Researcher: The target is a PssD/Cps14F family polysaccharide biosynthesis glycosyltransferase from the Terrabacteria group.

Target sequence: MKLLLACTSGGHFSTMMGLRSFWENHERVWVTHEHGDTTSLLNMGEVVHWIPYQAPRDLTRLVLNIPKTVQLVLQHSPDIVISTGASIAINFGYTAKILGKKFIYVESVSRAHQLSITGRLVYPVSNEFYVQWEGLTKQYEHAQFNGYTG

Starting minibinder sequence: NDDEEIDEKRKALLKFLKSLAKYLKKQGNKHYKVVEALIKLLEESENDEESLMHFAAVTAFLVYTLAVSMANQ

Predicted structure:
């Protein structure tokens, strides 16, 4: 089983690292932007593809990253695409769905009362959708709460 | 005014998405269901510019990805 792991730096990267017990047992590639924390992936021997940083609400960058996102999923043909956000989860979630790949999304621990804009937009294309606060499962039927990951 | 302009753009986007879903369904393309889900989300969303622009960006993404998928078949 081959994974594509997509996230931005900071808390989103920390959340993905919190899932290590799952992804470390599978062939995988990373897609993220080059930053102080994410460059550690190279020292770990991980296969990493860099994309331009896609800031929250930077819709211009979201659109500009469309061709690269599609290219990476086609090139690597993962079985599962996993993203912890931020907005690049939109890119990978919709690409995964349309290209017939399973998409898993993990919402940020900072979202206690409502989903992020990213979470709301990827919810309909997520095969599995994890939240870190149990209250959110009352509003989103497919959302799962399995405890904190970061 | 800005509120009226946003409302007109929202209506135009909904009309486009509904046409896209109808087209995909007629062609037997199962991804019409993703478009239908997006329509529901847009109908339930706040009627403000930020929300609208997110839906527009996702729509552009969806059209591009569908085109690539169809070209590879």

Modeller: Every structure is a computed model of binder and target, so every binding outcome is predicted rather than measured.

Researcher: The first round is L41W, in the binder's second helix. What happens?

Modeller: The starting design has no reliable placement on the target, so the partners of L41 are unknown. The change is predicted to be deleterious, and the start remains the parent sequence, the best design so far. The variant cannot be placed either, though tryptophan may be too bulky here.

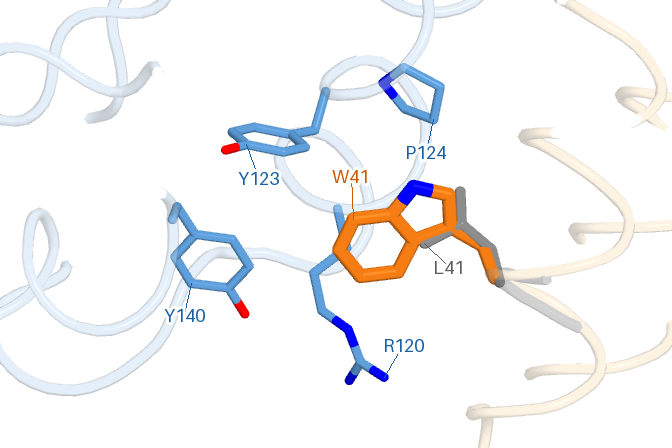
Binder change L41W, with the old side chain in gray, the new one in orange, and target residues R120, Y123, P124 and Y140 in blue. Throughout, dashed lines are the polar contacts of just the one model drawn; the text counts only contacts that most of the models share.

Researcher: What about V58L, in the binder's third helix?

Modeller: V58 likewise has no assignable contacts. Leucine is predicted to be deleterious, so valine stays. Placement remains uncertain, but as both residues are hydrophobic, the cost may lie in length or branching.

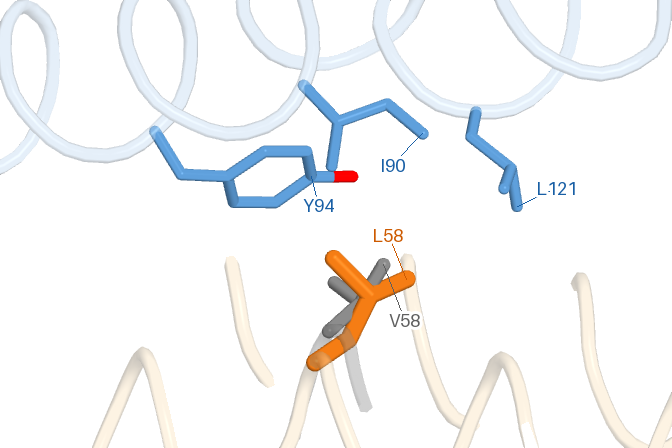
Binder change V58L, with target residues I90, Y94 and L121.

Researcher: Further along that helix, Y64L trades an aromatic ring for an aliphatic side chain.

Modeller: What Y64 touches is unresolved. This trade is predicted to be deleterious and is dropped. The broad ring or its hydroxyl might offer something leucine lacks, although no dependable contacts show it.

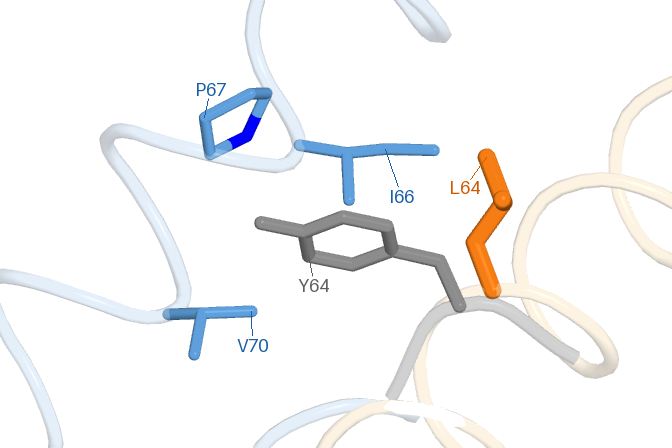
Binder change Y64L, with target residues I66, P67 and V70.

Researcher: And adding a ring to the same helix, with L62F?

Modeller: The binder's L62 has no established partners. The prediction is neutral, and the parent sequence keeps leucine. The larger hydrophobic residue seems tolerated without settling how the binder sits.

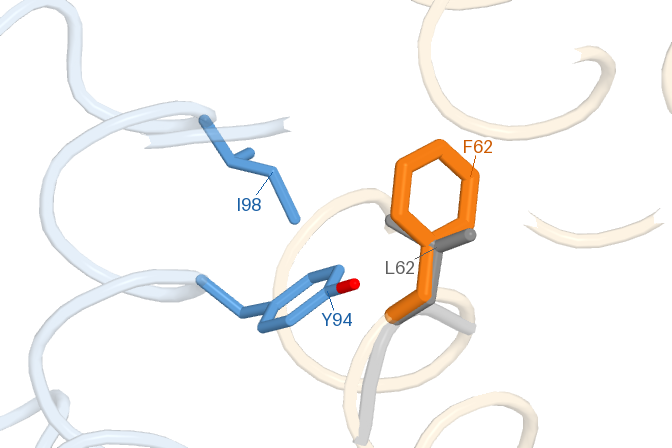
Binder change L62F, with target residues Y94 and I98.

Researcher: L66Q puts a polar amide one turn further on.

Modeller: Contacts for the binder's L66 are uncertain too. Glutamine is predicted to be deleterious and is not kept. The complex stays ill defined, so lost hydrophobic surface is only a plausible explanation.

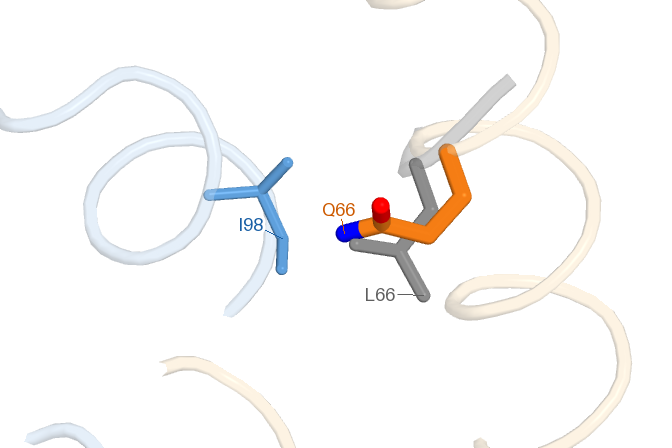
Binder change L66Q, with target residue I98.

Researcher: Back in the second helix, how does L38F fare?

Modeller: L38 cannot be tied to any target residue. The change is predicted to be neutral, leaving the parent sequence as it is. F38 does rest against target Y94 in the model, but that aromatic contact brings no evident gain.

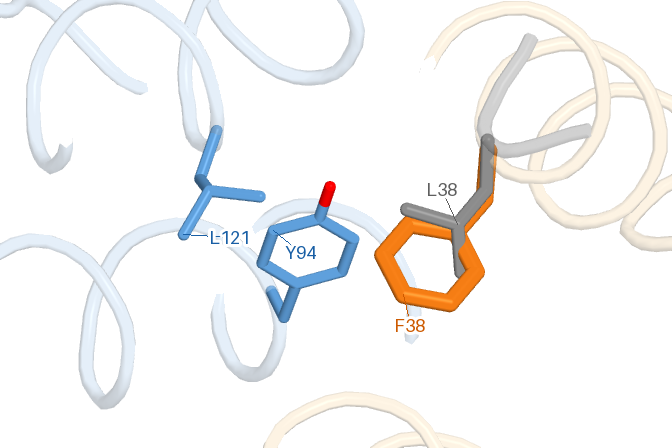
Binder change L38F, with target residues Y94 and L121.

Researcher: What does H54V do in the third helix?

Modeller: The surroundings of H54 are unresolved. Valine comes out neutral in the prediction, and histidine stays. No trustworthy arrangement emerges, but a small nonpolar residue can apparently stand in for the imidazole in this background.

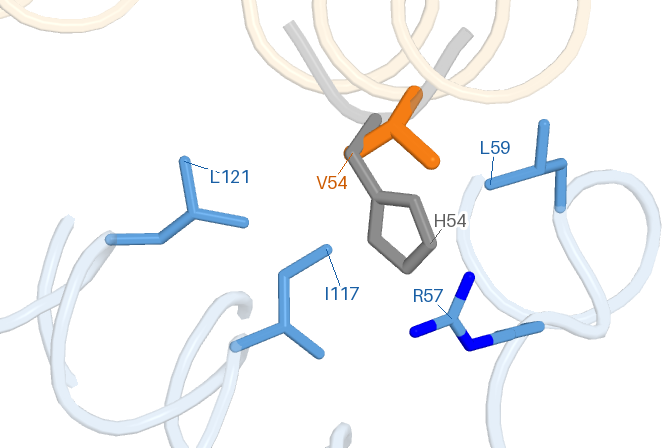
Binder change H54V, with target residues R57, L59, I117 and L121.

Researcher: L41R returns to the second helix with a positive charge.

Modeller: L41 still has no known partners. Arginine is predicted to be deleterious, so leucine is retained. There are no reliable contacts to inspect, but the losses with both tryptophan and arginine suggest a preference for a moderately sized aliphatic residue.

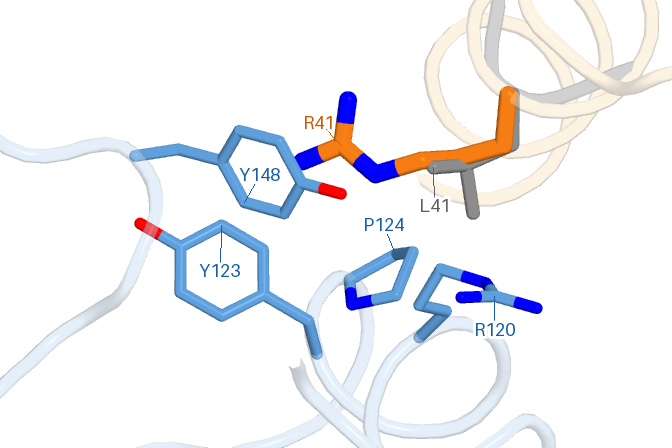
Binder change L41R, with target residues R120, Y123, P124 and Y148.

Researcher: How about V34T, earlier in that helix?

Modeller: V34 has no defined contacts. A neutral effect is predicted, and the change is not adopted. The binder's position remains unclear, but threonine has nearly valine's branched shape, which may be why it is tolerated.

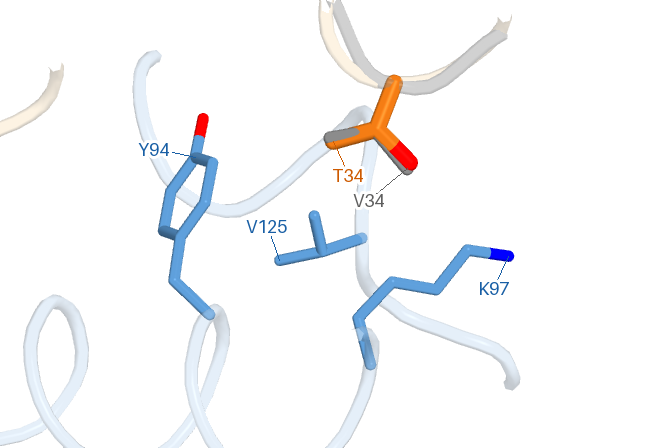
Binder change V34T, with target residues Y94, K97 and V125.

Researcher: And V34Y at the same position?

Modeller: Starting from that same unplaced valine, tyrosine is predicted to be deleterious and is discarded. It gives no credible docking either. Threonine also carries a hydroxyl, so size is a likelier problem than polarity.

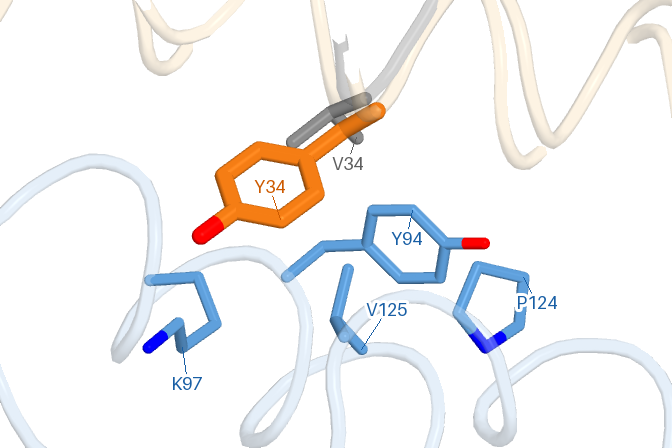
Binder change V34Y, with target residues Y94, K97, P124 and V125.

Researcher: N72H sits near the end of the third helix. What follows?

Modeller: N72 has no identifiable partner. Histidine is predicted to be neutral, so the parent sequence stands. Exchanging one fairly short polar side chain for another leaves the complex unresolved.

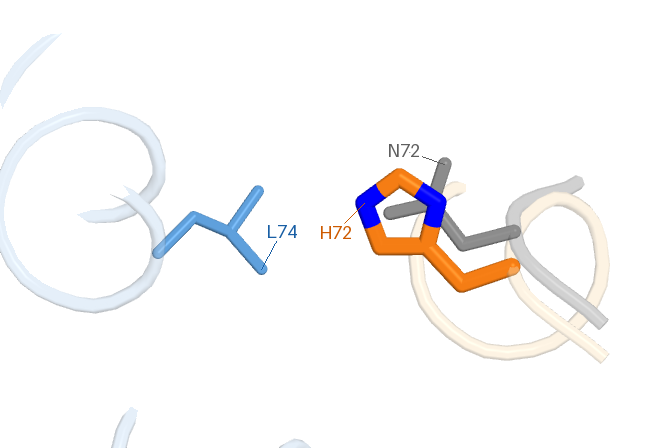
Binder change N72H, with target residue L74.

Researcher: At the other end of that helix, E50D shortens an acidic side chain.

Modeller: Nothing firm can be said about what E50 touches. The shortening is predicted to be neutral and is not carried forward. D50 forms a modelled salt bridge with R57 in a target loop, a sensible charge pairing that yields no clear advantage.

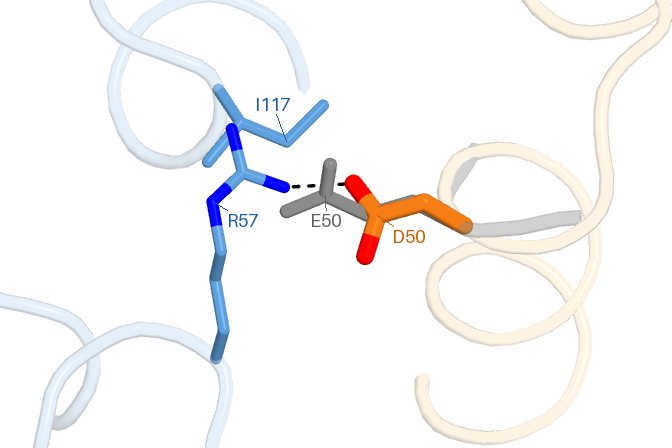
Binder change E50D, with target residues R57 and I117.

Researcher: What about H54R, one turn along?

Modeller: With the contacts of H54 still unknown, arginine is predicted to be deleterious, and histidine remains. The variant has no dependable placement. Since valine is tolerated, arginine's length or positive charge may be responsible.

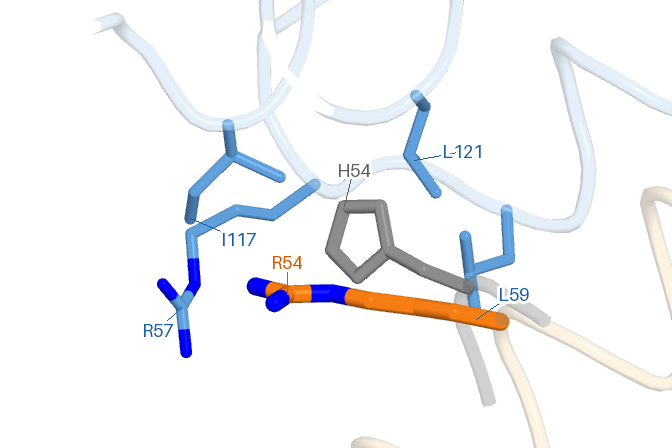
Binder change H54R, with target residues R57, L59, I117 and L121.

Researcher: E50I removes the charge at binder position 50 altogether.

Modeller: E50 again has no assigned partner in the parent sequence. The predicted effect is neutral, and glutamate stays. Isoleucine has no clear contacts, and together with the aspartate result, this suggests that the charge matters little in this background.

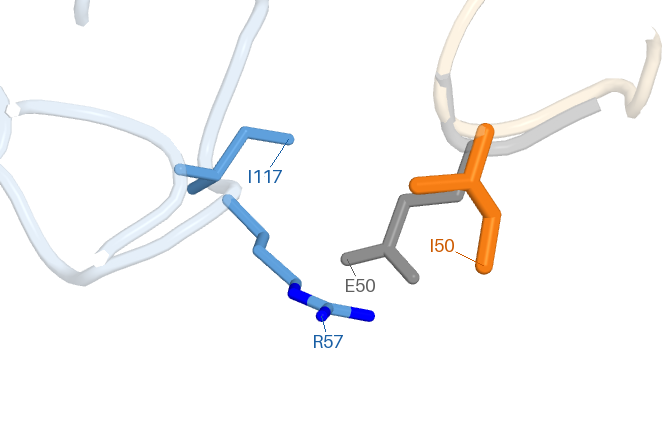
Binder change E50I, with target residues R57 and I117.

Researcher: How does N72R do, back at the end of the third helix?

Modeller: The asparagine has no resolved contacts. Arginine is predicted to be beneficial, and N72R enters the parent sequence. The binder now has a defined placement, with R72 lying against L74 on a target helix. Arginine's long hydrocarbon stem may reach a nonpolar surface that asparagine and histidine cannot cover as well.

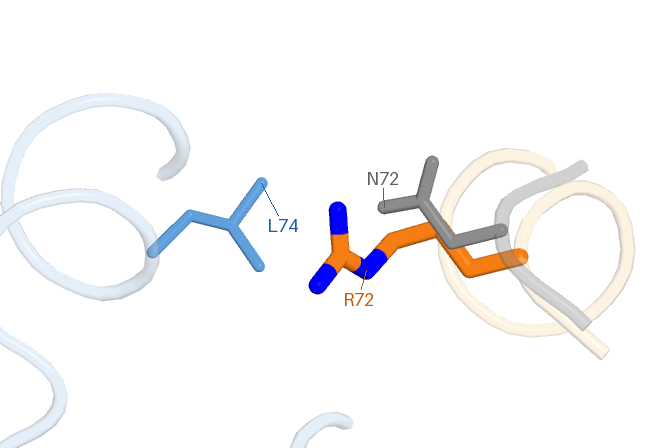
Binder change N72R, with target residue L74.

Researcher: On that background, F61V puts a smaller residue in the middle of the third helix.

Modeller: F61 touches target I66, N91 and T95. The change is predicted to be strongly beneficial and joins N72R in the parent sequence. V61 keeps target I66 and N91 and meets Y94 in place of T95. Elsewhere, binder A57 gains contact with target L62, and binder T65 with target V70 and T95. The phenyl ring probably props the helices apart, whereas valine lets its neighbours settle onto the target.

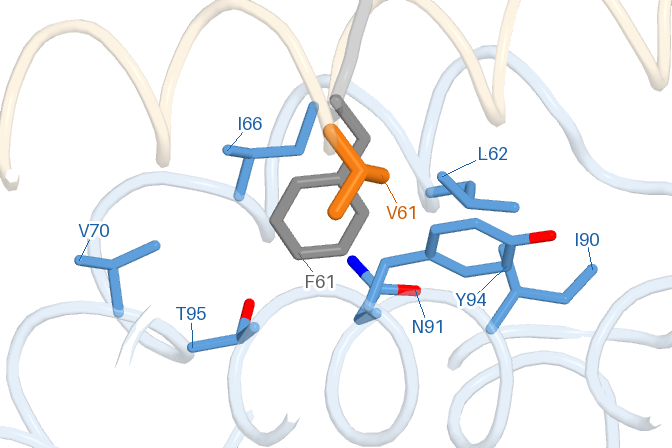
Binder change F61V, with target residues L62, I66, V70, N91, Y94 and T95.

Researcher: What happens with T65Y, one turn further on?

Modeller: T65 nestles among target V70, T95, I98 and L99. Tyrosine is predicted to be strongly deleterious, so threonine is kept. The variant can no longer be placed reliably, which suggests that this enclosed spot has no room for a large ring.

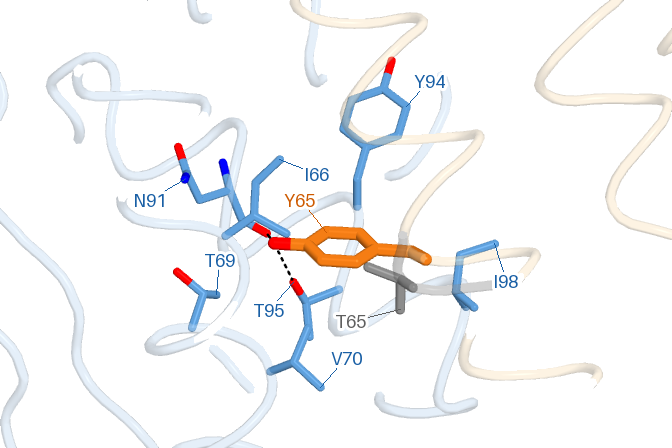
Binder change T65Y, with target residues including I66, V70, T95 and I98.

Researcher: And V68H, on the same face of that helix?

Modeller: V68 leans on target V70. The prediction is deleterious, and valine stays. H68 still touches V70, so the contacts alone do not explain the loss. A polar imidazole may simply suit that hydrophobic partner less well.

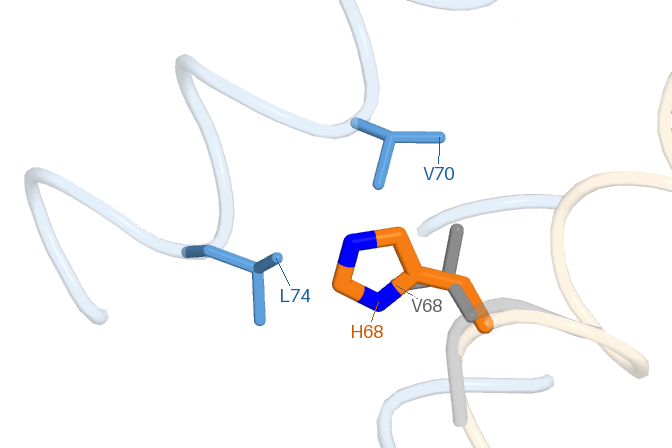
Binder change V68H, with target residues V70 and L74.

Researcher: Which design is best overall?

Modeller: The one carrying F61V and N72R. It is predicted to bind far better than the start, and its interface is modelled with confidence.

Final sequence: NDDEEIDEKRKALLKFLKSLAKYLKKQGNKHYKVVEALIKLLEESENDEESLMHFAAVTAVLVYTLAVSMARQ

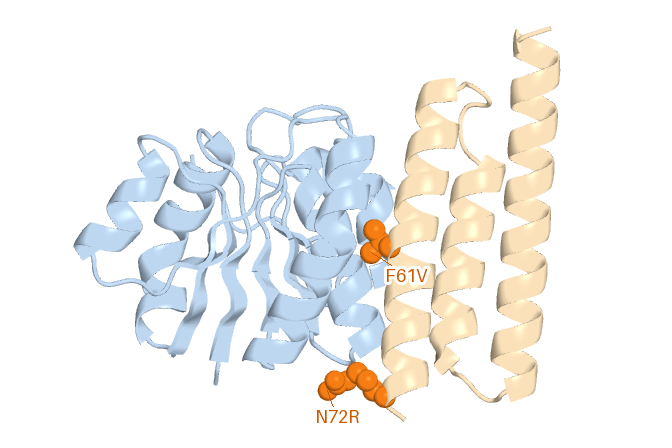
The final complex, with the target in pale blue, the binder in pale orange, and the changed side chains V61 and R72 as orange spheres.

Researcher: So what does this target want from a binder?

Modeller: The predictions favor a mostly hydrophobic helix fitted closely against the target's helices, with compact residues at its centre. Binder V61 meets target I66, N91 and Y94, while binder T65 meets target V70, T95, I98 and L99. The aromatic alternative is far worse at each position. Toward the helix end, they favor nonpolar V68 against target V70 and long R72 against target L74.

Around that centre, binder V58 contacts target Y94 and L121, binder Y64 covers target I66, P67 and V70, and binder L62 and L66 share target I98. Binder H54, F55 and A57 extend the packing over target L59, L62, I117 and L121. Binder E50 forms a salt bridge with target R57, though nothing shows that it is required. From the second helix, binder H31 hydrogen bonds to the backbone of target I98, binder V34 touches target Y94 and K97, and binder A37 and L41 rest on target P124.

On the binder, the predictions also favor small branched residues at 34 and 58, leucine at 41 and 66, and tyrosine at 64, although those comparisons come from designs with uncertain placement. They argue against large rings at 34, 41, 61 and 65, arginine at 41 and 54, and the polar replacements tried at 66 and 68.